Mutating a nanobody against a VRR-NUC domain protein

The target is a VRR-NUC domain-containing protein from Gemmata massiliana.

Target sequence: MGMKIPRNVADDCLRLAGIDPLEGASESEFQAQLVREAKRLGWECYHTHDSRRSEAGFPDLVLIRGPVLIVAELKVKRNKPTAAQVKWLELFAGAGARAFHWRPENWAEIVEQLRAA

The binder is a nanobody of 115 residues, numbered sequentially along its chain rather than by an antibody scheme.

Starting sequence: QVQLQESGGGLVQPGGSLRLSCAASGSTVSSYNMGWYRQPPGKQREWVATINLDGSTIYADSVKGRFAISRDNAKNTVYLQMNDLKPEDTAVYYCNATRGARSSWGQGTQVTVSS

This is the structural model for those sequences.
Amino acid sequence: MGMKIPRNVADDCLRLAGIDPLEGASESEFQAQLVREAKRLGWECYHTHDSRRSEAGFPDLVLIRGPVLIVAELKVKRNKPTAAQVKWLELFAGAGARAFHWRPENWAEIVEQLRAA
Amino acid sequence: QVQLQESGGGLVQPGGSLRLSCAASGSTVSSYNMGWYRQPPGKQREWVATINLDGSTIYADSVKGRFAISRDNAKNTVYLQMNDLKPEDTAVYYCNATRGARSSWGQGTQVTVSS
Repeated sequence: MGMKIPRNVADDCLRLAGIDPLEGASESEFQAQLVREAKRLGWECYHTHDSRRSEAGFPDLVLIRGPVLIVAELKVKRNKPTAAQVKWLELFAGAGARAFHWRPENWAEIVEQLRAA
Repeated sequence: QVQLQESGGGLVQPGGSLRLSCAASGSTVSSYNMGWYRQPPGKQREWVATINLDGSTIYADSVKGRFAISRDNAKNTVYLQMNDLKPEDTAVYYCNATRGARSSWGQGTQVTVSS
């Protein structure tokens, strides 16, 4: 019986081969991969748990490392930010945060944003 | 609200250089994360470089060390200096301005690297 390759190792191999492991990902899969990478790169991560217990439209992710604050709204497929989500991202951007609407297609840029000091 | 117009594309030999310009109007480039993307023939558009609001820059692995993004606020223009060009850099290059969830795109400029 063959040994299974851990998902994070398999994902790295696919990226080296030019294959995007996030193609077709659910929002929860995209979020999990992003948080795993952010933690690996030394970010403190907070995920909003339940939108009904948060202010409407508050961003999905808050990431902090040193002086850098990133807030991100995550979407997959054809989903778009709501008006409330757009408003929160604008407020954070005006306050000096790096505020993003991120999709799996942005993965290369996401990784580099997370690597940058 | 911001309008973007790329220029500076053209035909260049491998190993050559080009500088792309992205002139902005309707708003200031310093209010946005400014970026360059490219779409190679028959392929999906891919991210190339970003200059964040705070002036920090990031690059795709395929262009690190060869390309440099910069911003000139007085001219309201963002540049992409492309050195040591390779055939695989052939693409339509697009300028992008992003602030939060808002995103604006230019119409693109063709870069062709061929002997």

The site on the target spans a helical stretch from Val86 to Gly94, a strand from Arg98 to His101, and another helical stretch from Ala108 to Ala116. Every structure and change in binding here comes from computation, not experiment. Each variant is made from, and compared with, the best design so far, called the incumbent.

What do T50V and Y59N do together in the binder's CDR2? Thr50 hydrogen-bonds to target Glu109, while Tyr59 only grazes target Glu112. The variant scores far below the incumbent. Val50 merely brushes target Glu109 and Gln113, and Asn59 stays peripheral. Valine resembles threonine in shape but has no hydroxyl, so the lost hydrogen bond is the likelier cause, though this pair alone cannot establish that.

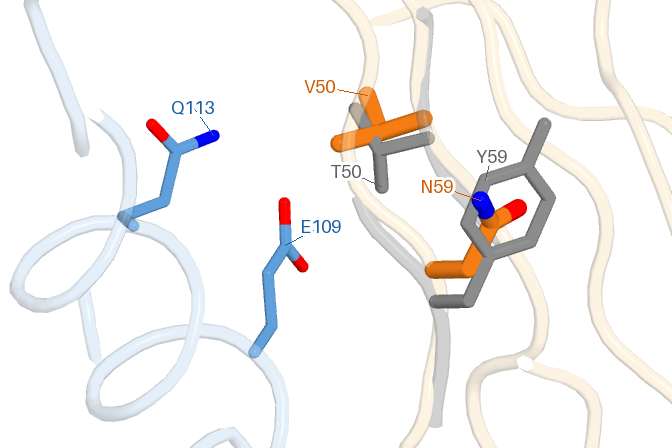
T50V and Y59N near target Glu109 and Gln113, with old side chains in gray, new ones in orange and target residues in blue. Only one of the repeated predictions is pictured each time, with dashes for its possible hydrogen bonds; the text counts only contacts that most of the models share.

How does CDR3 respond to R99Y with G100V? Binder Arg99 forms a salt bridge with target Glu90 and rests against Ala93; binder Gly100 lightly touches target Leu89 and the strand. The pair is predicted to be advantageous, and this variant becomes the incumbent. Tyr99 makes only light contact, but Val100 nestles against target Leu89 and Glu90. Binder Ala101 trades target Val86 for His101, and binder Ser56 loses a hydrogen bond to target Arg98. Added nonpolar packing may outweigh the lost polar contacts, although neither mutation can be credited alone.

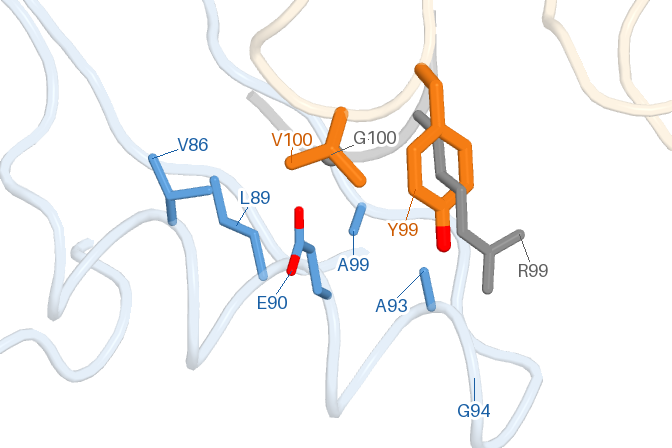
R99Y and G100V with target Val86, Leu89, Glu90, Ala93, Gly94 and Ala99.

What about Y59R, at the binder tyrosine that skims target Glu112? It is predicted to be tolerated, ranking about level, and the incumbent stays. Arg59 forms no salt bridge with the glutamate, although binder Ser56 regains its bond to target Arg98. Position 59 seems too peripheral for the charge to matter.

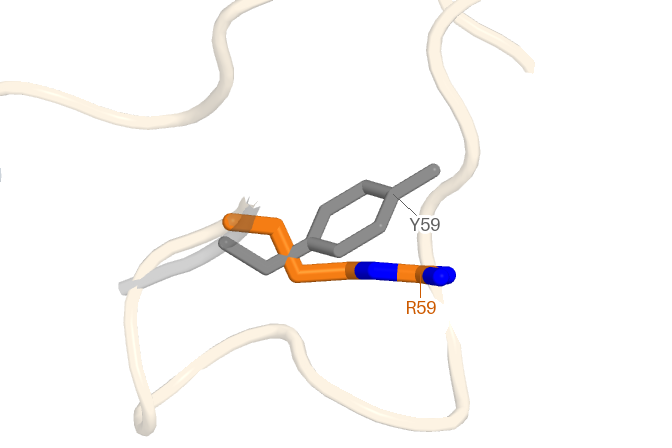
Y59R, with no target residue close enough to be drawn.

What follows from D54N with A101G? Binder Asp54 makes a salt bridge with target Arg98, and binder Ala101 lies against target His101. This variant underperforms badly in silico. Both replacements keep only faint contact with those partners. Losing a charge and a methyl group, and perhaps loosening CDR3 with glycine, could each contribute.

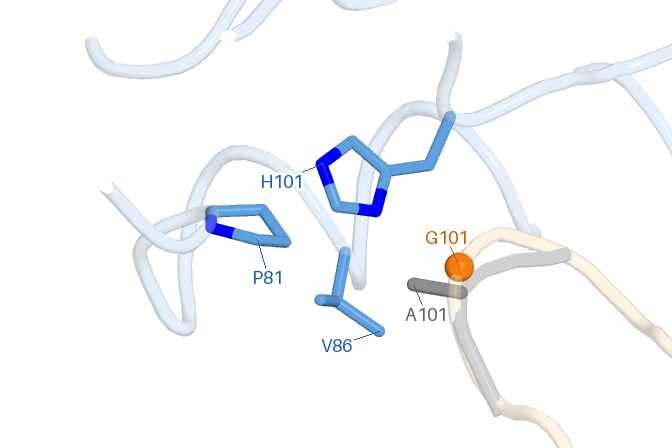
A101G with target Pro81, Val86 and His101.

How do N52Q and I58F fare in CDR2? Binder Asn52 hydrogen-bonds to target Gln113, and binder Ile58 sits against target Glu112 and Gln113. The variant ranks worse. Gln52 keeps the bond and Phe58 extends to target Ala116, but binder Thr50 loses its bond to target Glu109, against which binder Tyr37 now presses. The larger side chains may disturb the neighboring polar contacts.

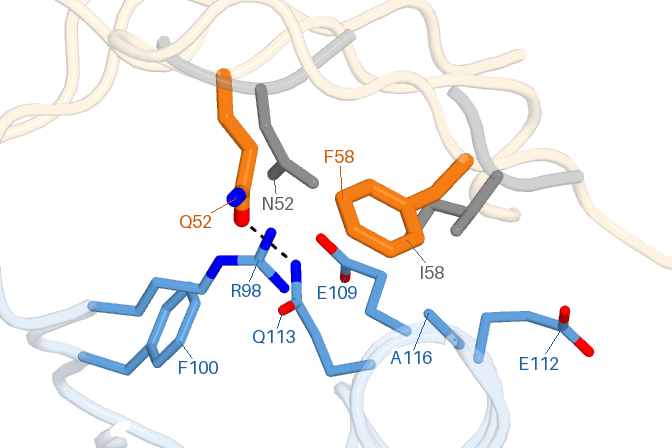
N52Q and I58F with target residues including Glu109, Glu112, Gln113 and Ala116.

What does S56L do, where the binder's serine just reaches target Arg98? The variant is superior by the score and takes over as incumbent. Leu56 settles against target Ala116. A longer aliphatic side chain probably covers a small nonpolar patch that serine cannot reach.

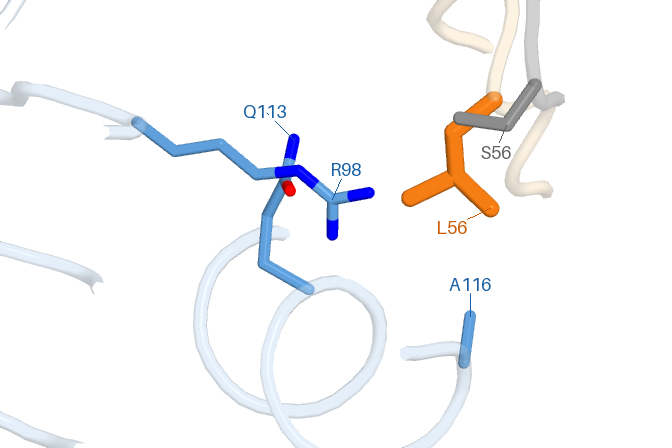
S56L with target Arg98, Gln113 and Ala116.

What happens with V100K, at the binder valine that rests on target Leu89 and Glu90? It is predicted to be severely damaging. No reliable binding arrangement emerges, so new contacts cannot be assigned. Despite the nearby glutamate, this spot probably suits a compact nonpolar group better than a long, charged one.

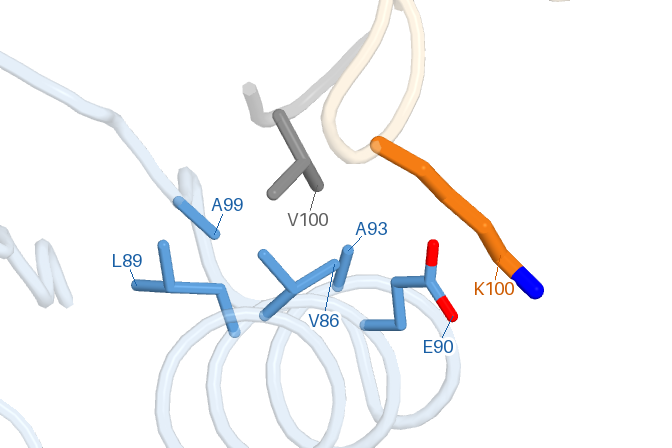
V100K laid onto the earlier design's pose, with target Val86, Leu89, Glu90, Ala93 and Ala99.

How does CDR1 take N33F? Binder Asn33 has only glancing contact with target Phe100. The variant scores below the incumbent, even though Phe33 now lies against that ring. The contacts do not explain the decline.

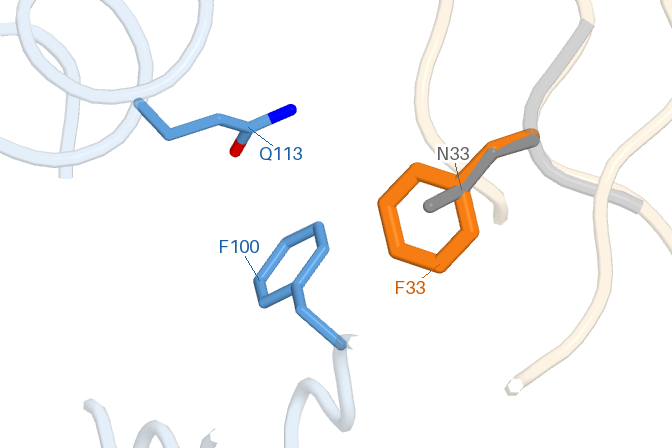
N33F with target Phe100 and Gln113.

And N33R, replacing the same lightly engaged asparagine? This variant ranks about even and is not carried forward. Arg33 leans on target Phe100 and forms a salt bridge with Glu109. The cost of confining a flexible, charged side chain may offset those gains.

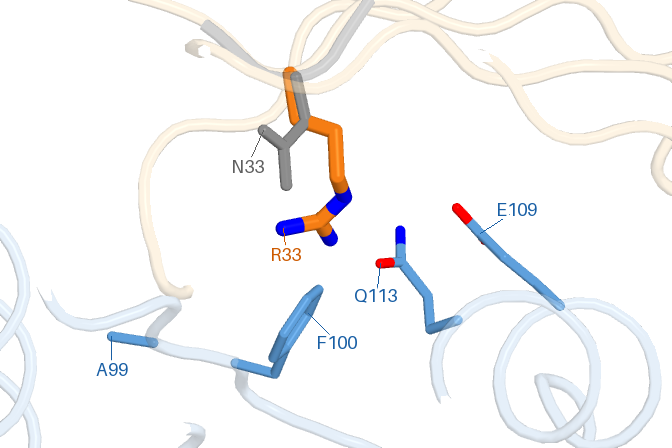
N33R with target Ala99, Phe100, Glu109 and Gln113.

What comes of N33I with A101E? Binder Asn33 grazes target Phe100, and binder Ala101 rests on target His101. The variant is far inferior by the score. Ile33 meets target Phe100, Glu101 reaches target Pro81, Val86 and His101, and the binder shifts its pose. A carboxylate may be hard to accommodate in those largely nonpolar surroundings, but the isoleucine could share the blame.

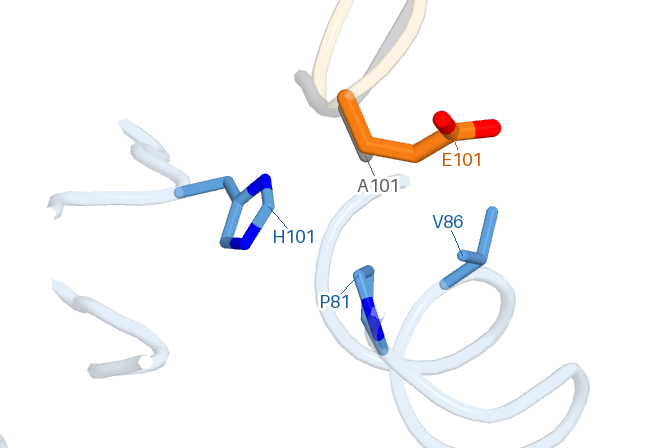
A101E with target Pro81, Val86 and His101.

What if N52I and I58V are combined? Binder Asn52 bonds to target Gln113, and binder Ile58 covers target Glu112 and Gln113. The variant underperforms in silico. Val58 keeps both contacts, but Ile52 cannot make the bond and instead joins Leu56 against target Arg98. Binder Tyr37 also loses its hydrogen bond to target Glu109. The new packing apparently fails to repay the lost polar contacts.

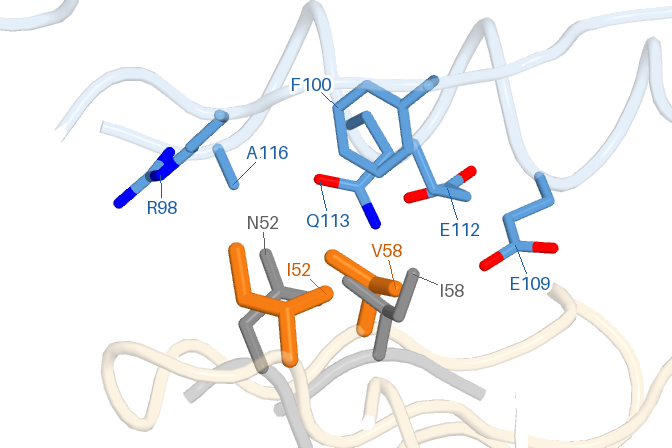
N52I and I58V with target residues including Arg98, Glu109, Glu112 and Gln113.

Where does Y59N with Y99F rank? Binder Tyr59 skims target Glu112, and in the incumbent binder Tyr99 lies against target Ala93. The pair is predicted to be tolerated, with no real change, so the incumbent remains. Asn59 stays marginal, Phe99 contacts target Glu90 and Ala93, and binder Val100 adds contact with target Ala99. Since Y59N appears harmless here, T50V looks more likely to account for the earlier drop.

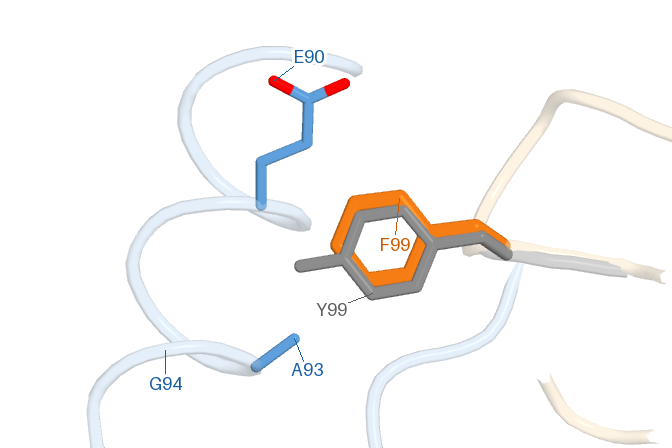
Y99F with target Glu90, Ala93 and Gly94.

What does Y99F do alone, at that tyrosine beside target Ala93? It scores on a par with the incumbent and is set aside. Phe99 again rests on target Glu90 and Ala93, suggesting that the hydroxyl is dispensable.

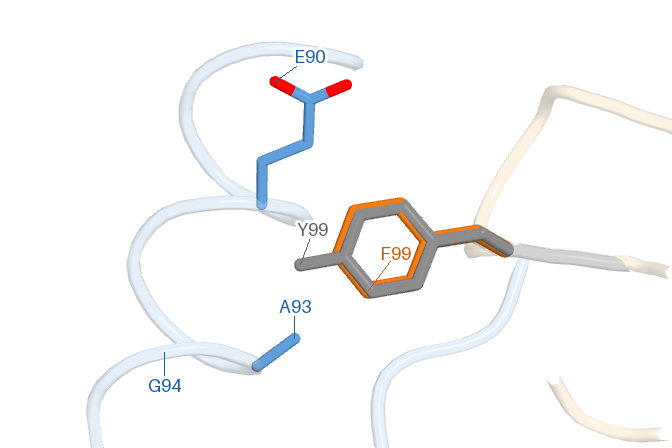
Y99F with target Glu90, Ala93 and Gly94.

How does L56F compare, given that binder Leu56 sits against target Ala116? It ranks worse. Phe56 spreads across target Arg98, Ala116 and Ala117, so lack of contact is not the explanation. A rigid ring may fit here less comfortably than an aliphatic chain.

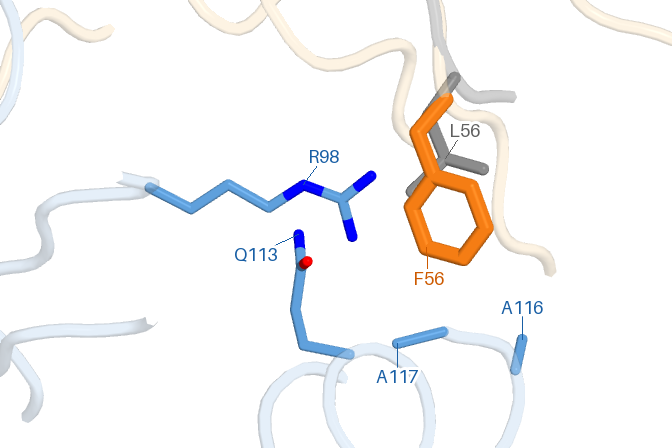
L56F with target Arg98, Gln113, Ala116 and Ala117.

And L56R, in place of the same leucine on target Ala116? The predicted effect is neutral, and leucine is kept. Arg56 hydrogen-bonds to target Gln113 and lies along target Arg98, bringing two positive charges close together. The new contacts and the repulsion may roughly cancel.

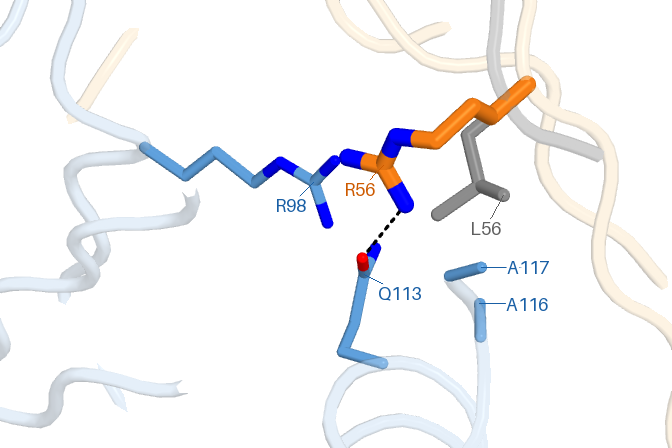
L56R with target Arg98, Gln113, Ala116 and Ala117.

What is the effect of I58K with Y59K? Binder Ile58 rests on target Glu112 and Gln113, and Tyr59 brushes that glutamate. The variant scores far below the incumbent and yields no dependable model of the complex. Because position 59 tolerates arginine, losing the isoleucine's packing is the stronger suspect, though the lysines are not tested separately.

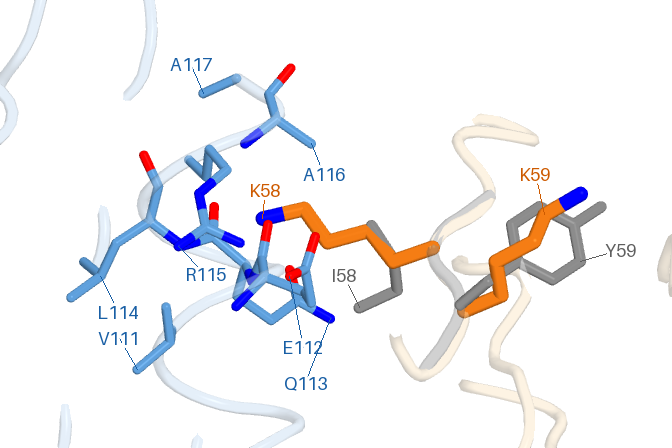
I58K and Y59K laid onto the earlier design's pose, with target residues Val111 through Ala117.

What does D54Q do, at the binder aspartate paired with target Arg98? It is predicted to be damaging. Gln54 finds no lasting contact with the target, and binder Asn52 loses its bond to target Gln113. The salt bridge may help hold this part of CDR2 in place.

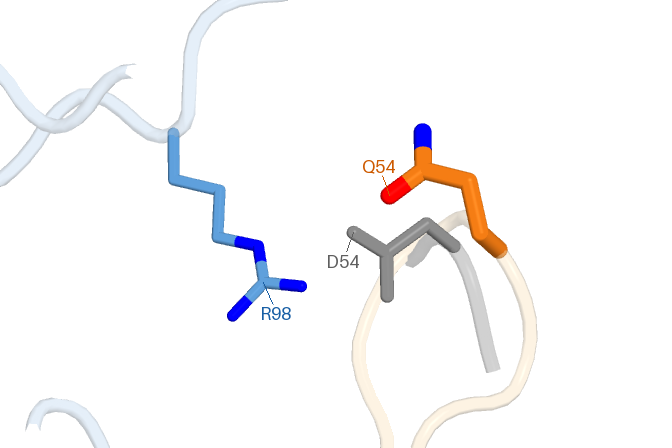
D54Q with target Arg98.

How does D54A, a smaller replacement for that salt-bridging aspartate, compare? It is inferior by the score. Ala54 has no consistent target contact, and the bond from binder Asn52 to target Gln113 again disappears. Long and short neutral replacements both underperform, which points to the missing charge rather than size.

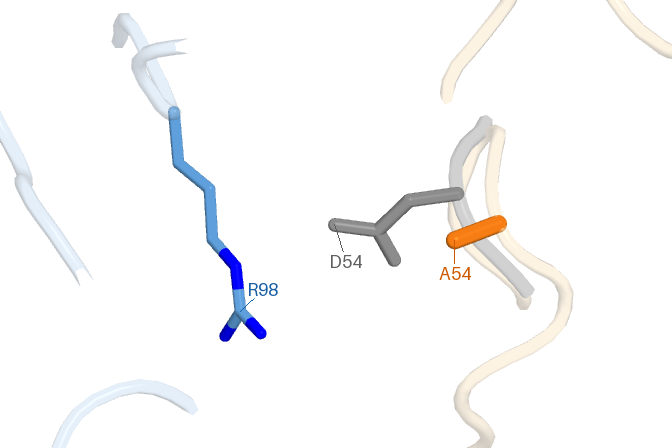
D54A with target Arg98.

The best design overall carries S56L, R99Y and G100V. It outperforms the starting nanobody in silico, and its interface is modelled with confidence.

Final sequence: QVQLQESGGGLVQPGGSLRLSCAASGSTVSSYNMGWYRQPPGKQREWVATINLDGLTIYADSVKGRFAISRDNAKNTVYLQMNDLKPEDTAVYYCNATYVARSSWGQGTQVTVSS

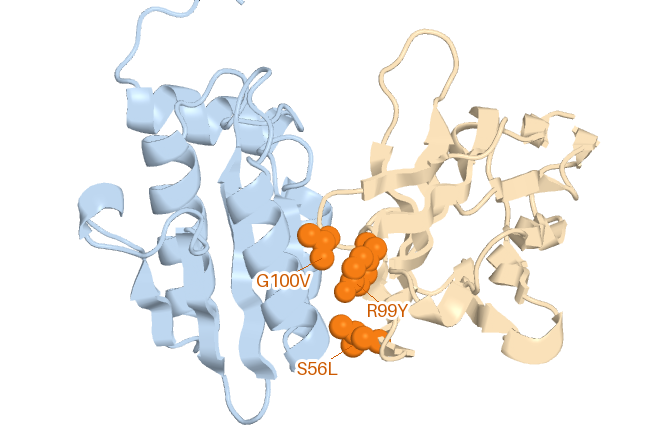
The final complex, with the target in pale blue, the binder in pale orange and side chains that differ from the start as orange spheres.

For this target, the predictions favor polar anchors combined with well-fitted nonpolar side chains. The anchors are a negative charge at binder position 54 facing target Arg98, the hydroxyls of binder Thr50 and Tyr37 facing target Glu109, and binder Asn52 facing target Gln113. Binder Trp47 against target Ala108, Glu109 and Glu112 also persists, as do salt bridges from binder Lys64 to target Glu112 and binder Arg102 to target Glu90. Those three binder residues and Tyr37 are never mutated, so their importance is untested.

For packing, the predictions favor leucine at binder position 56 against target Ala116, and valine at 100 against target Leu89 and Glu90. Tyrosine or phenylalanine serves at 99, beside target Ala93. Isoleucine at 58 and alanine at 101 seem worth keeping, though their evidence comes only from paired mutations, while position 59 is permissive.

The predictions argue against neutralizing binder Asp54, placing lysine at 100, or putting phenylalanine at 33 or 56. Less directly, they argue against losing the hydroxyl at 50 or adding charge at 58 or 101. Extra contacts alone do not guarantee better predicted binding.